# Substitutions in a minibinder against an ankyrin repeat protein

The target is an ankyrin repeat domain-containing protein from Flavobacteriales.

Target sequence: MKKILLLTILISLTTLNANEVDIVKDSISLKSKENYSLSAEEKALIAIKTDNYTYIESAIIDGLLSPKTLVNGKPLIIHAAIQDKPEMILLLASYGAMIIDPVCEKGKSIMEYAKENNSILAQAQIIVIRA

Starting binder sequence: SNITKKQFIEILRQLIKAANDAKSIKDVQDIVDKAIDGYHQVKAGEQPQAALDLLKDAKEQFKDVKNTPDNVAKAIEELKKWLQGTIRLMKALN

Here is the predicted structure of the unmutated complex.
């Protein structure tokens, strides 16, 4: 449907003046940007899944994210525990995410999530950080 | 006879390699038992309880798993994580 709509718009451009073409091109560009634009939070979840430590670190340093930011009701370090990402847990802990026991908005702890999700390496990492 | 923490970590690394050759849930269970036996050979001052607790959790995980090719493949990948977690605890704790 979007591609058919885009083709229809492009066909109509052959009958428009230069200013109208620029307006249509800008509108298409903005819509494409919006459709592919990811929030800092969405990028963080992808970065955890893909072990992109650079994005997580730079986003925290640049103030786009906090180590305490809730995404879908959970701090990022809990998302890392769910996905069994021990090095991401360590990275987030180094920015203060474990100073207070991480809990979701309903009070469920990081270790509860790690055990529930069979996150074996995350469980070990949490134990190491708390020792 | 007693072994050092470092020797036990090397045994765990060899068990991770052996896990790739497991052909049954019994093979996986035997590797967990060997890891537990190795833990008990470590010098008393170098035996973090959290490492034994993790290995006991692994033993419970594989206790009643049906011996199917799909389950064996999953168990091999999980077993390697259980043993890697044990190494992490042995390195970090006393």
């Amino acid at each position: 449907m979007k591609k058919i709509l885009l083709l229809t718009i492009l066909i109509s451009l052959t009958t428009l003046n230069a200013n109208e073409v620029d307006i249509v091109k800008d509108s298409i560009s903005l819509k494409s940007k919006e459709n592919y634009s990811l929030s800092a939070e969405e990028k963080a979840l992808i970065a955890i899944k893909t072990d992109n430590y650079t994005y997580i670190e730079s986003a925290i340093i640049d103030g786009l994210l906090s180590p305490k930011t809730l995404v879908n009701g959970k701090p990022l370090i809990i998302h890392a525990a769910i996905q069994d990402k021990p090095e991401m847990i360590l990275l987030l802990a180094s920015y203060g995410a474990m100073i207070i026991d991480p809990v979701c908005e309903k009070g469920k702890s990081i270790m509860e999530y790690a055990k529930e999700n069979n996150s074996i390496l995350a469980q070990a990492q949490i134990i190491v950080i708390r020792a | 006879s007693n072994i050092t923490k470092k020797q036990f970590i090397e045994i765990l690394r060899q068990l991770i390699k052996a896990a790739n050759d497991a052909k049954s849930i019994k093979d996986v269970q035997d590797i967990v038992d060997k890891a537990i036996d190795g833990y008990h050979q470590v010098k008393a001052g170098e035996q973090p309880q959290a490492a034994l607790d993790l290995l006991k959790d692994a033993k419970e995980q594989f206790k009643d798993v049906k011996n199917t090719p799909d389950n064996v493949a999953k168990a091999i990948e999980e077993l390697k994580k259980w043993l890697q977690g044990t190494i992490r605890l042995m390195k970090a704790l006393n």

All structures and binding outcomes here are computed rather than measured, and only experiments could confirm them.

## Trial 1: L89F

The prediction for L89F is a large setback. In the starting design, L89 on the binder's helix 4 rests against target A124 and I127. With phenylalanine there, no reliable bound structure emerges. The ring may be too bulky for this spot, and leucine stays.

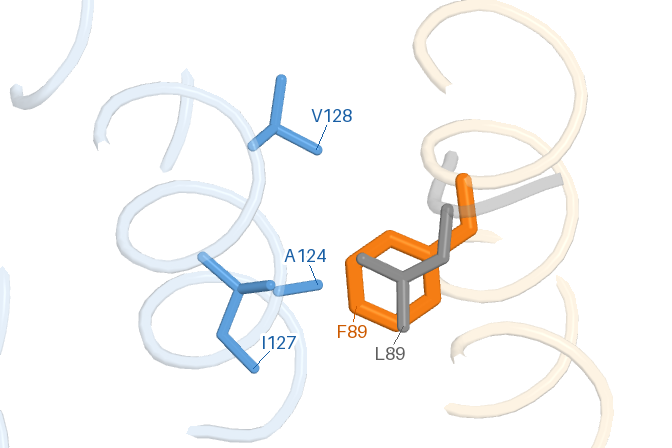
L89F near target A124, I127 and V128, with the old side chain gray, the new one orange and target residues blue. Throughout, dashed lines are the polar contacts of just the one model drawn; the discussion ignores those that don't recur across predictions.

## Trial 2: R88M

As a result of R88M, predicted affinity increases sharply. Binder R88, on helix 4, lies against target P86, A124, Q125 and V128, forming a salt bridge with E87 and a hydrogen bond to Q125. Methionine keeps only the packing with A124 and Q125. Arginine's polar bonds perhaps fail to repay the cost of stripping water from its charge. The M88 variant becomes the best design so far.

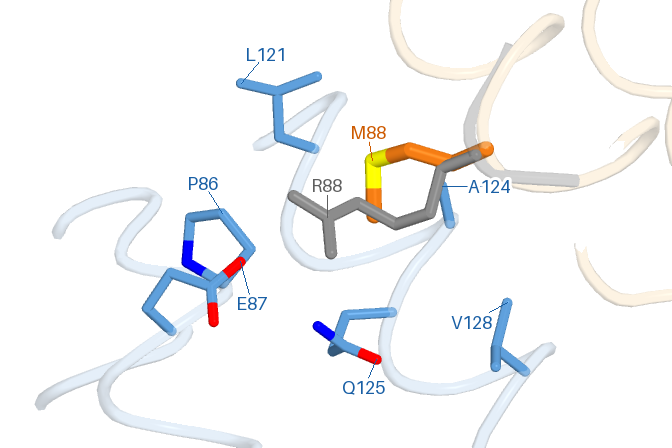
R88M beside target P86, E87, A124, Q125 and V128.

## Trial 3: W82M

The computed verdict on W82M is greatly reduced binding. At this helix 4 position, both side chains touch target I120, so the contacts alone do not explain the loss. Tryptophan's broad, rigid ring may cover the isoleucine better than a flexible chain can. The binder keeps W82.

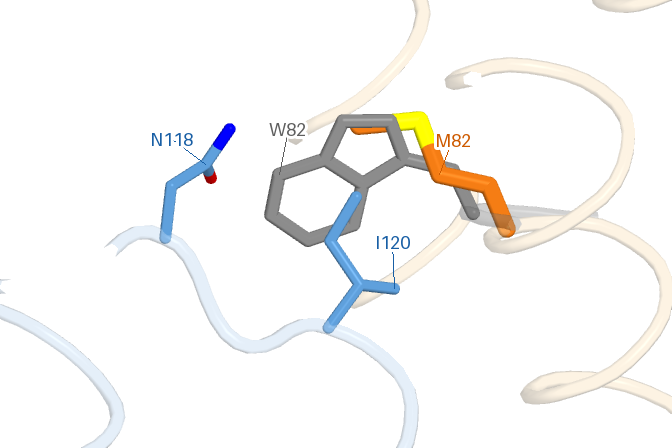
W82M near target N118 and I120.

## Trial 4: I36L and M88R

In this binder, I36L with M88R is predicted to reduce binding severely. Position 36, on helix 2, has no lasting contact with the target before or after. Arginine at 88 regains its bonds to target E87 and Q125, yet the design suffers. Given trial 2, arginine is the likelier cause. Neither substitution is kept.

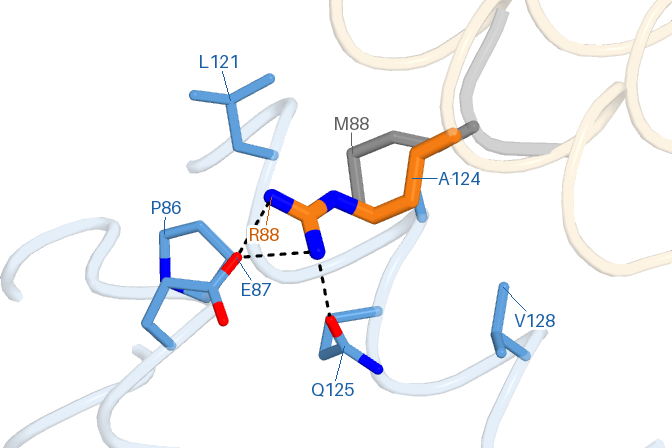
M88R beside target P86, E87, A124 and Q125.

## Trial 5: W82M and M88V

If the binder is given W82M and M88V, it is expected to bind much worse. The original helix 4 residues cover target I120, A124 and Q125, whereas the variant cannot be placed with confidence. W82M is already damaging alone, so valine's own effect is unknown. Both are dropped.

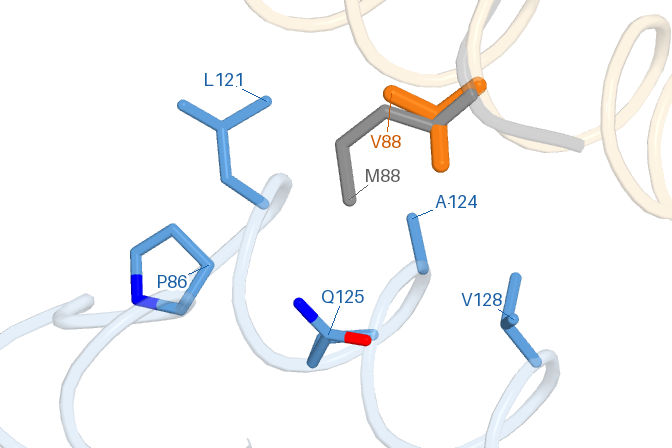
M88V near target P86, L121, A124, Q125 and V128.

## Trial 6: K81E and L93V

The prediction for K81E with L93V is a major setback. Binder K81, on helix 4, forms a salt bridge with target D84 and lies along I120 and L121. Binder L93, in the terminal loop, only grazes target I127 and A131. The variant has no dependable pose, plausibly because glutamate repels D84, though the two effects are not separated. Neither is kept.

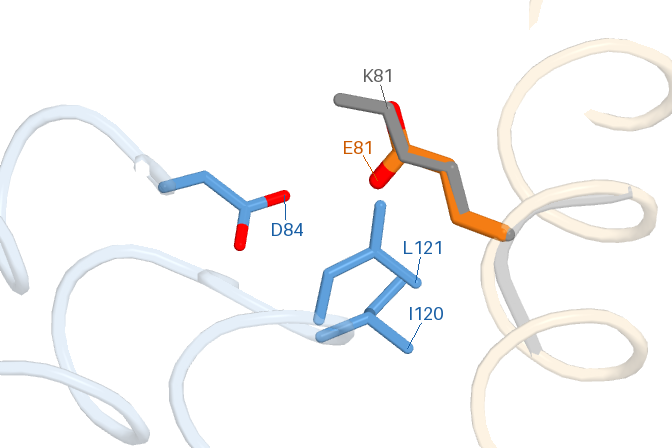
K81E near target D84, I120 and L121, with the variant laid onto the earlier design's pose.

## Trial 7: K81W

As a result of K81W, modelled affinity falls steeply. No convincing complex is found. Tryptophan is hydrophobic enough to suit target I120 and L121, but it cannot replace lysine's salt bridge with D84, and its bulk may be an added obstacle. The binder retains K81.

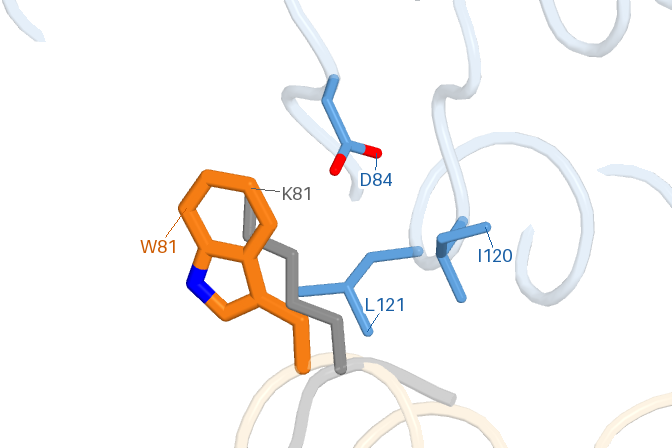
K81W beside target D84, I120 and L121.

## Trial 8: L54N and Q84F

The computed verdict on L54N with Q84F is reduced binding. Binder position 54, on helix 3, makes no consistent target contact with either residue. On helix 4, F84 presses against target L121, which glutamine only brushed, and binder E78 gains packing with target I120. These added contacts do not explain the decline, which could come from either substitution. Both are discarded.

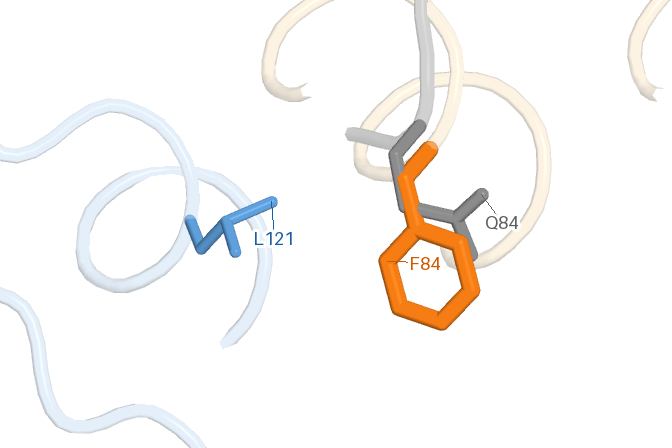
Q84F next to target L121.

## Trial 9: K81H and G85N

In this binder, K81H with G85N greatly weakens predicted binding, and the bound arrangement becomes uncertain. Histidine is shorter than lysine and mostly uncharged, so it is probably a poor partner for target D84. Binder G85, also on helix 4, sits just within reach of target L121 and A124, where asparagine might crowd the interface. Either could be responsible, and neither is kept.

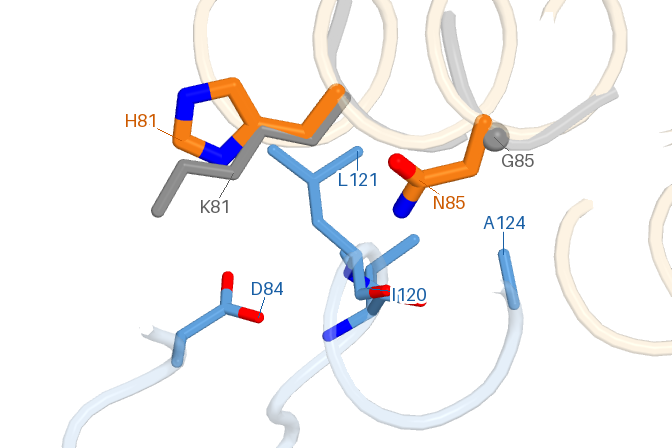
K81H and G85N near target D84, I120, L121 and A124, with the variant laid onto the earlier design's pose.

## Trial 10: L54T and K81M

Given L54T and K81M, the binder is expected to hold the target far less well. Binder L54 has no stable target contact to lose, while methionine at 81 removes the charge that pairs with target D84. Without a trustworthy pose for the variant, its contacts cannot be read. The pair is set aside.

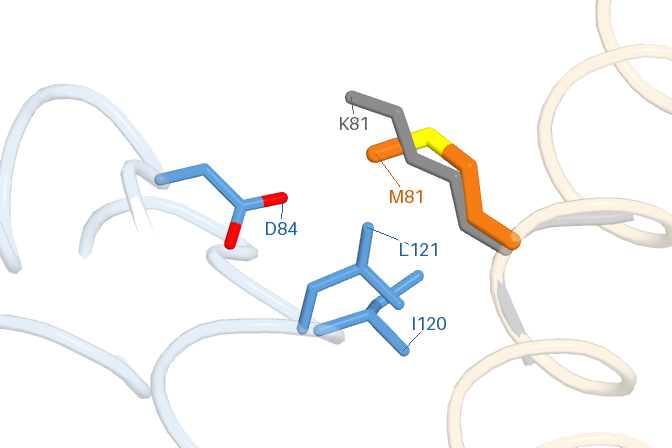
K81M near target D84, I120 and L121.

## Trial 11: K81M

The prediction for K81M alone is a large setback. Methionine preserves the packing against target I120 and L121 but loses the salt bridge with D84. This is the cleanest sign that the positive charge matters, and it fits the results with glutamate, tryptophan and histidine. Lysine stays.

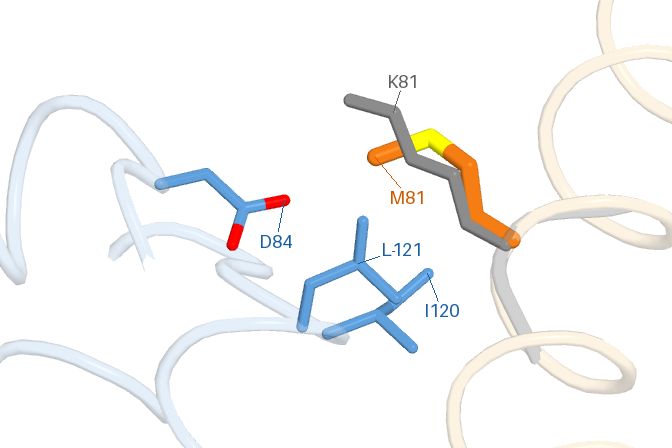
K81M beside target D84, I120 and L121.

## Trial 12: E78D

As a result of E78D, predicted affinity increases. Binder E78, on helix 4, forms a hydrogen bond to N118 in a target loop. Aspartate keeps that bond and also nestles against target I120. With the same charge and one less methylene group, it may fit more snugly and give up less freedom on binding. The best design so far now carries D78 and M88.

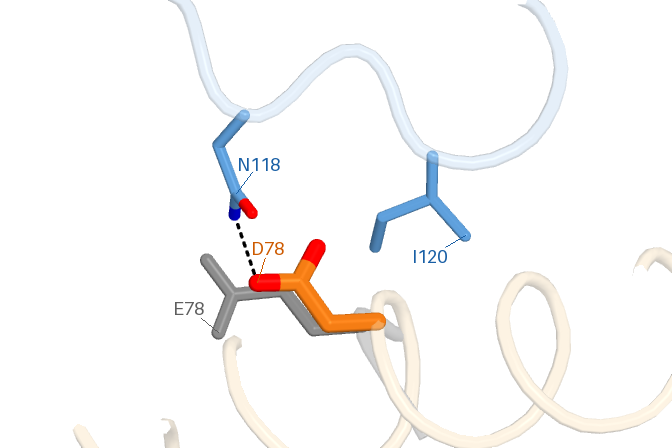
E78D near target N118 and I120.

## Trial 13: D70A

The computed verdict on D70A is essentially unchanged binding. Although it belongs to the binder's helix 4, position 70 does not steadily engage the target as either aspartate or alanine, which probably explains why its charge matters little. The substitution is not carried forward.

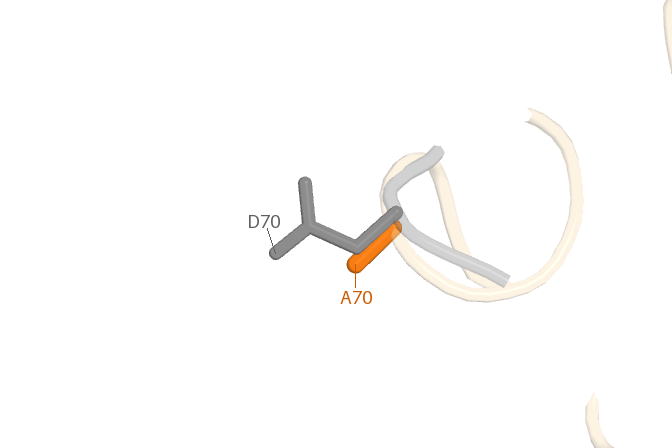
D70A, with no target residue close enough to be drawn.

## Trial 14: L89Y

In this binder, L89Y sharply reduces modelled binding. Leucine meets target A124 and I127, whereas tyrosine meets I127 and V128. Binder M88 also loses its contact with target A124, and binder L54 picks one up. The reshuffling suggests that the larger ring shifts how the binder sits on the target helix. L89 is retained.

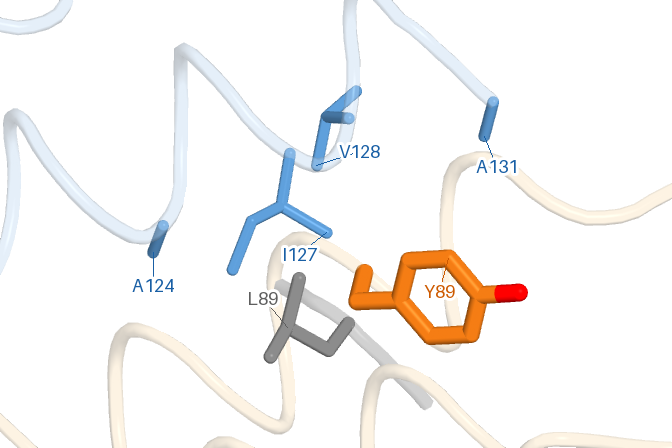
L89Y near target A124, I127, V128 and A131.

## Trial 15: Q61M

If the binder is given Q61M, it is predicted to bind much worse. Q61, on helix 3, lightly touches target N118 and I120. Methionine brushes only N118, and binder D78 loses its packing with I120. Glutamine's polar amide may help organize this edge of the interface, although such modest changes hardly explain so large a loss. Q61 stays.

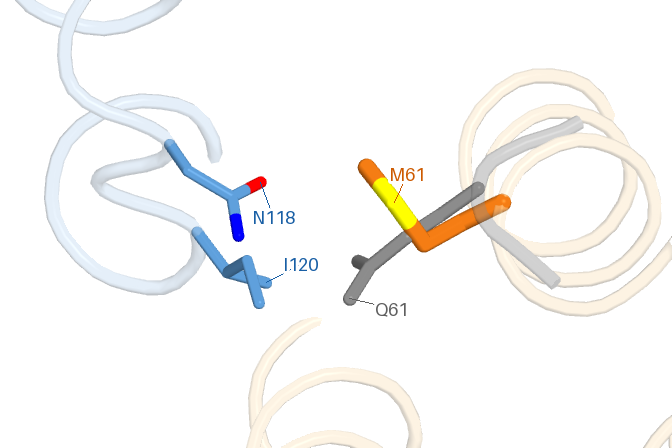
Q61M beside target N118 and I120.

## Trial 16: D78E and Q84N

The prediction for D78E with Q84N is a setback. Glutamate at 78 only skims target N118 and I120, giving up aspartate's hydrogen bond and packing. Binder Q84 leans on target L121 in the best design so far, but the shorter asparagine scarcely reaches it. The result agrees with trial 12, though both substitutions may contribute. Neither is kept.

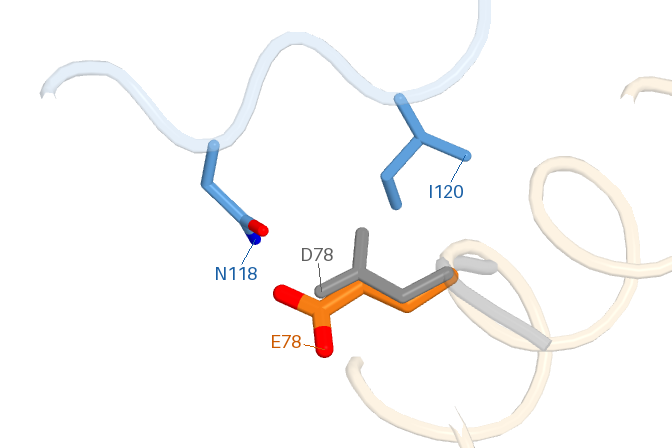
D78E near target N118 and I120.

## Trial 17: L89F

As a result of L89F, now alongside D78 and M88, computed affinity drops steeply. Like tyrosine, phenylalanine leaves target A124 and settles against I127 and V128. Since both rings fare badly, size and shape are a likelier problem than tyrosine's hydroxyl. The substitution is rejected.

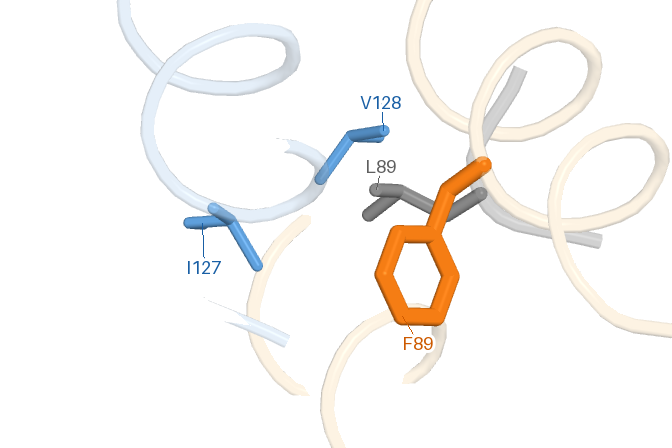
L89F near target I127 and V128, with the old binder laid onto the new pose.

## Trial 18: L54F and L89I

The computed verdict on L54F with L89I is improved binding. Binder L54 makes only glancing contact with target Q123, while phenylalanine reaches from helix 3 across I120, Q123, A124 and I127. Isoleucine at 89, the same size as leucine, maintains the packing with target A124 and I127. The ring's wider coverage of a largely nonpolar patch is a plausible source of the gain, but neither substitution is tested alone. Both are kept.

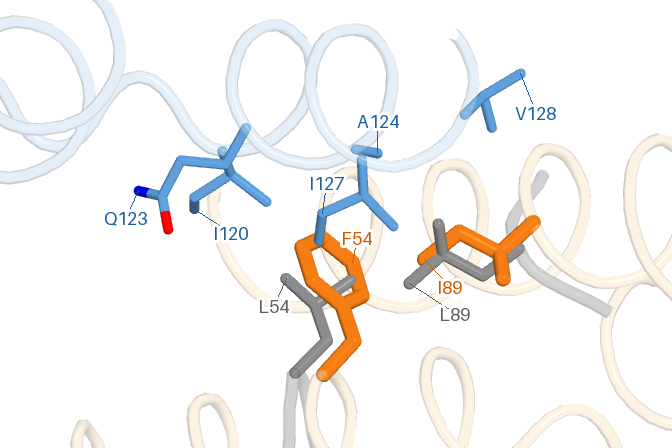
L54F and L89I near target I120, Q123, A124, I127 and V128.

## The final design

The best design overall carries L54F, E78D, R88M and L89I, and is predicted to bind far better than the starting design, with a confidently modelled interface.

Final sequence: SNITKKQFIEILRQLIKAANDAKSIKDVQDIVDKAIDGYHQVKAGEQPQAALDFLKDAKEQFKDVKNTPDNVAKAIEDLKKWLQGTIMIMKALN

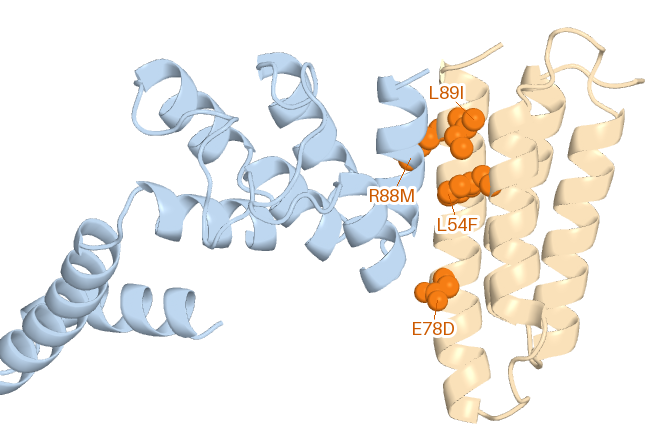
The final complex, with the target pale blue, the binder pale orange and side chains that differ from the start as orange spheres.

## What this target wants from a binder

The predictions favor nonpolar side chains fitted to the target helix that runs from I120 to V128. The binder's helix 4 supplies most of them: tryptophan at 82 against target I120, methionine at 88 against A124 and Q125, leucine or isoleucine at 89 against A124 and I127, and alanine at 92 against V128. Binder Q84 and L93 extend the contact to target L121 and A131, respectively. Phenylalanine at 54, favored together with I89, adds coverage from helix 3.

The preferred polar contacts reach the target's loops. Binder position 81 calls for lysine's positive charge opposite target D84, and position 78 for a short aspartate bonded to target N118. Glutamine is worth keeping at binder position 61 despite its light touch.

The predictions argue against giving the binder aromatic rings at 89, arginine at 88, methionine at 61 or 82, or a neutral or acidic residue at 81. Each contact needs to be judged in its setting: removing the salt bridge at 81 accompanies a large predicted loss, while removing the one at 88 accompanies a large predicted gain.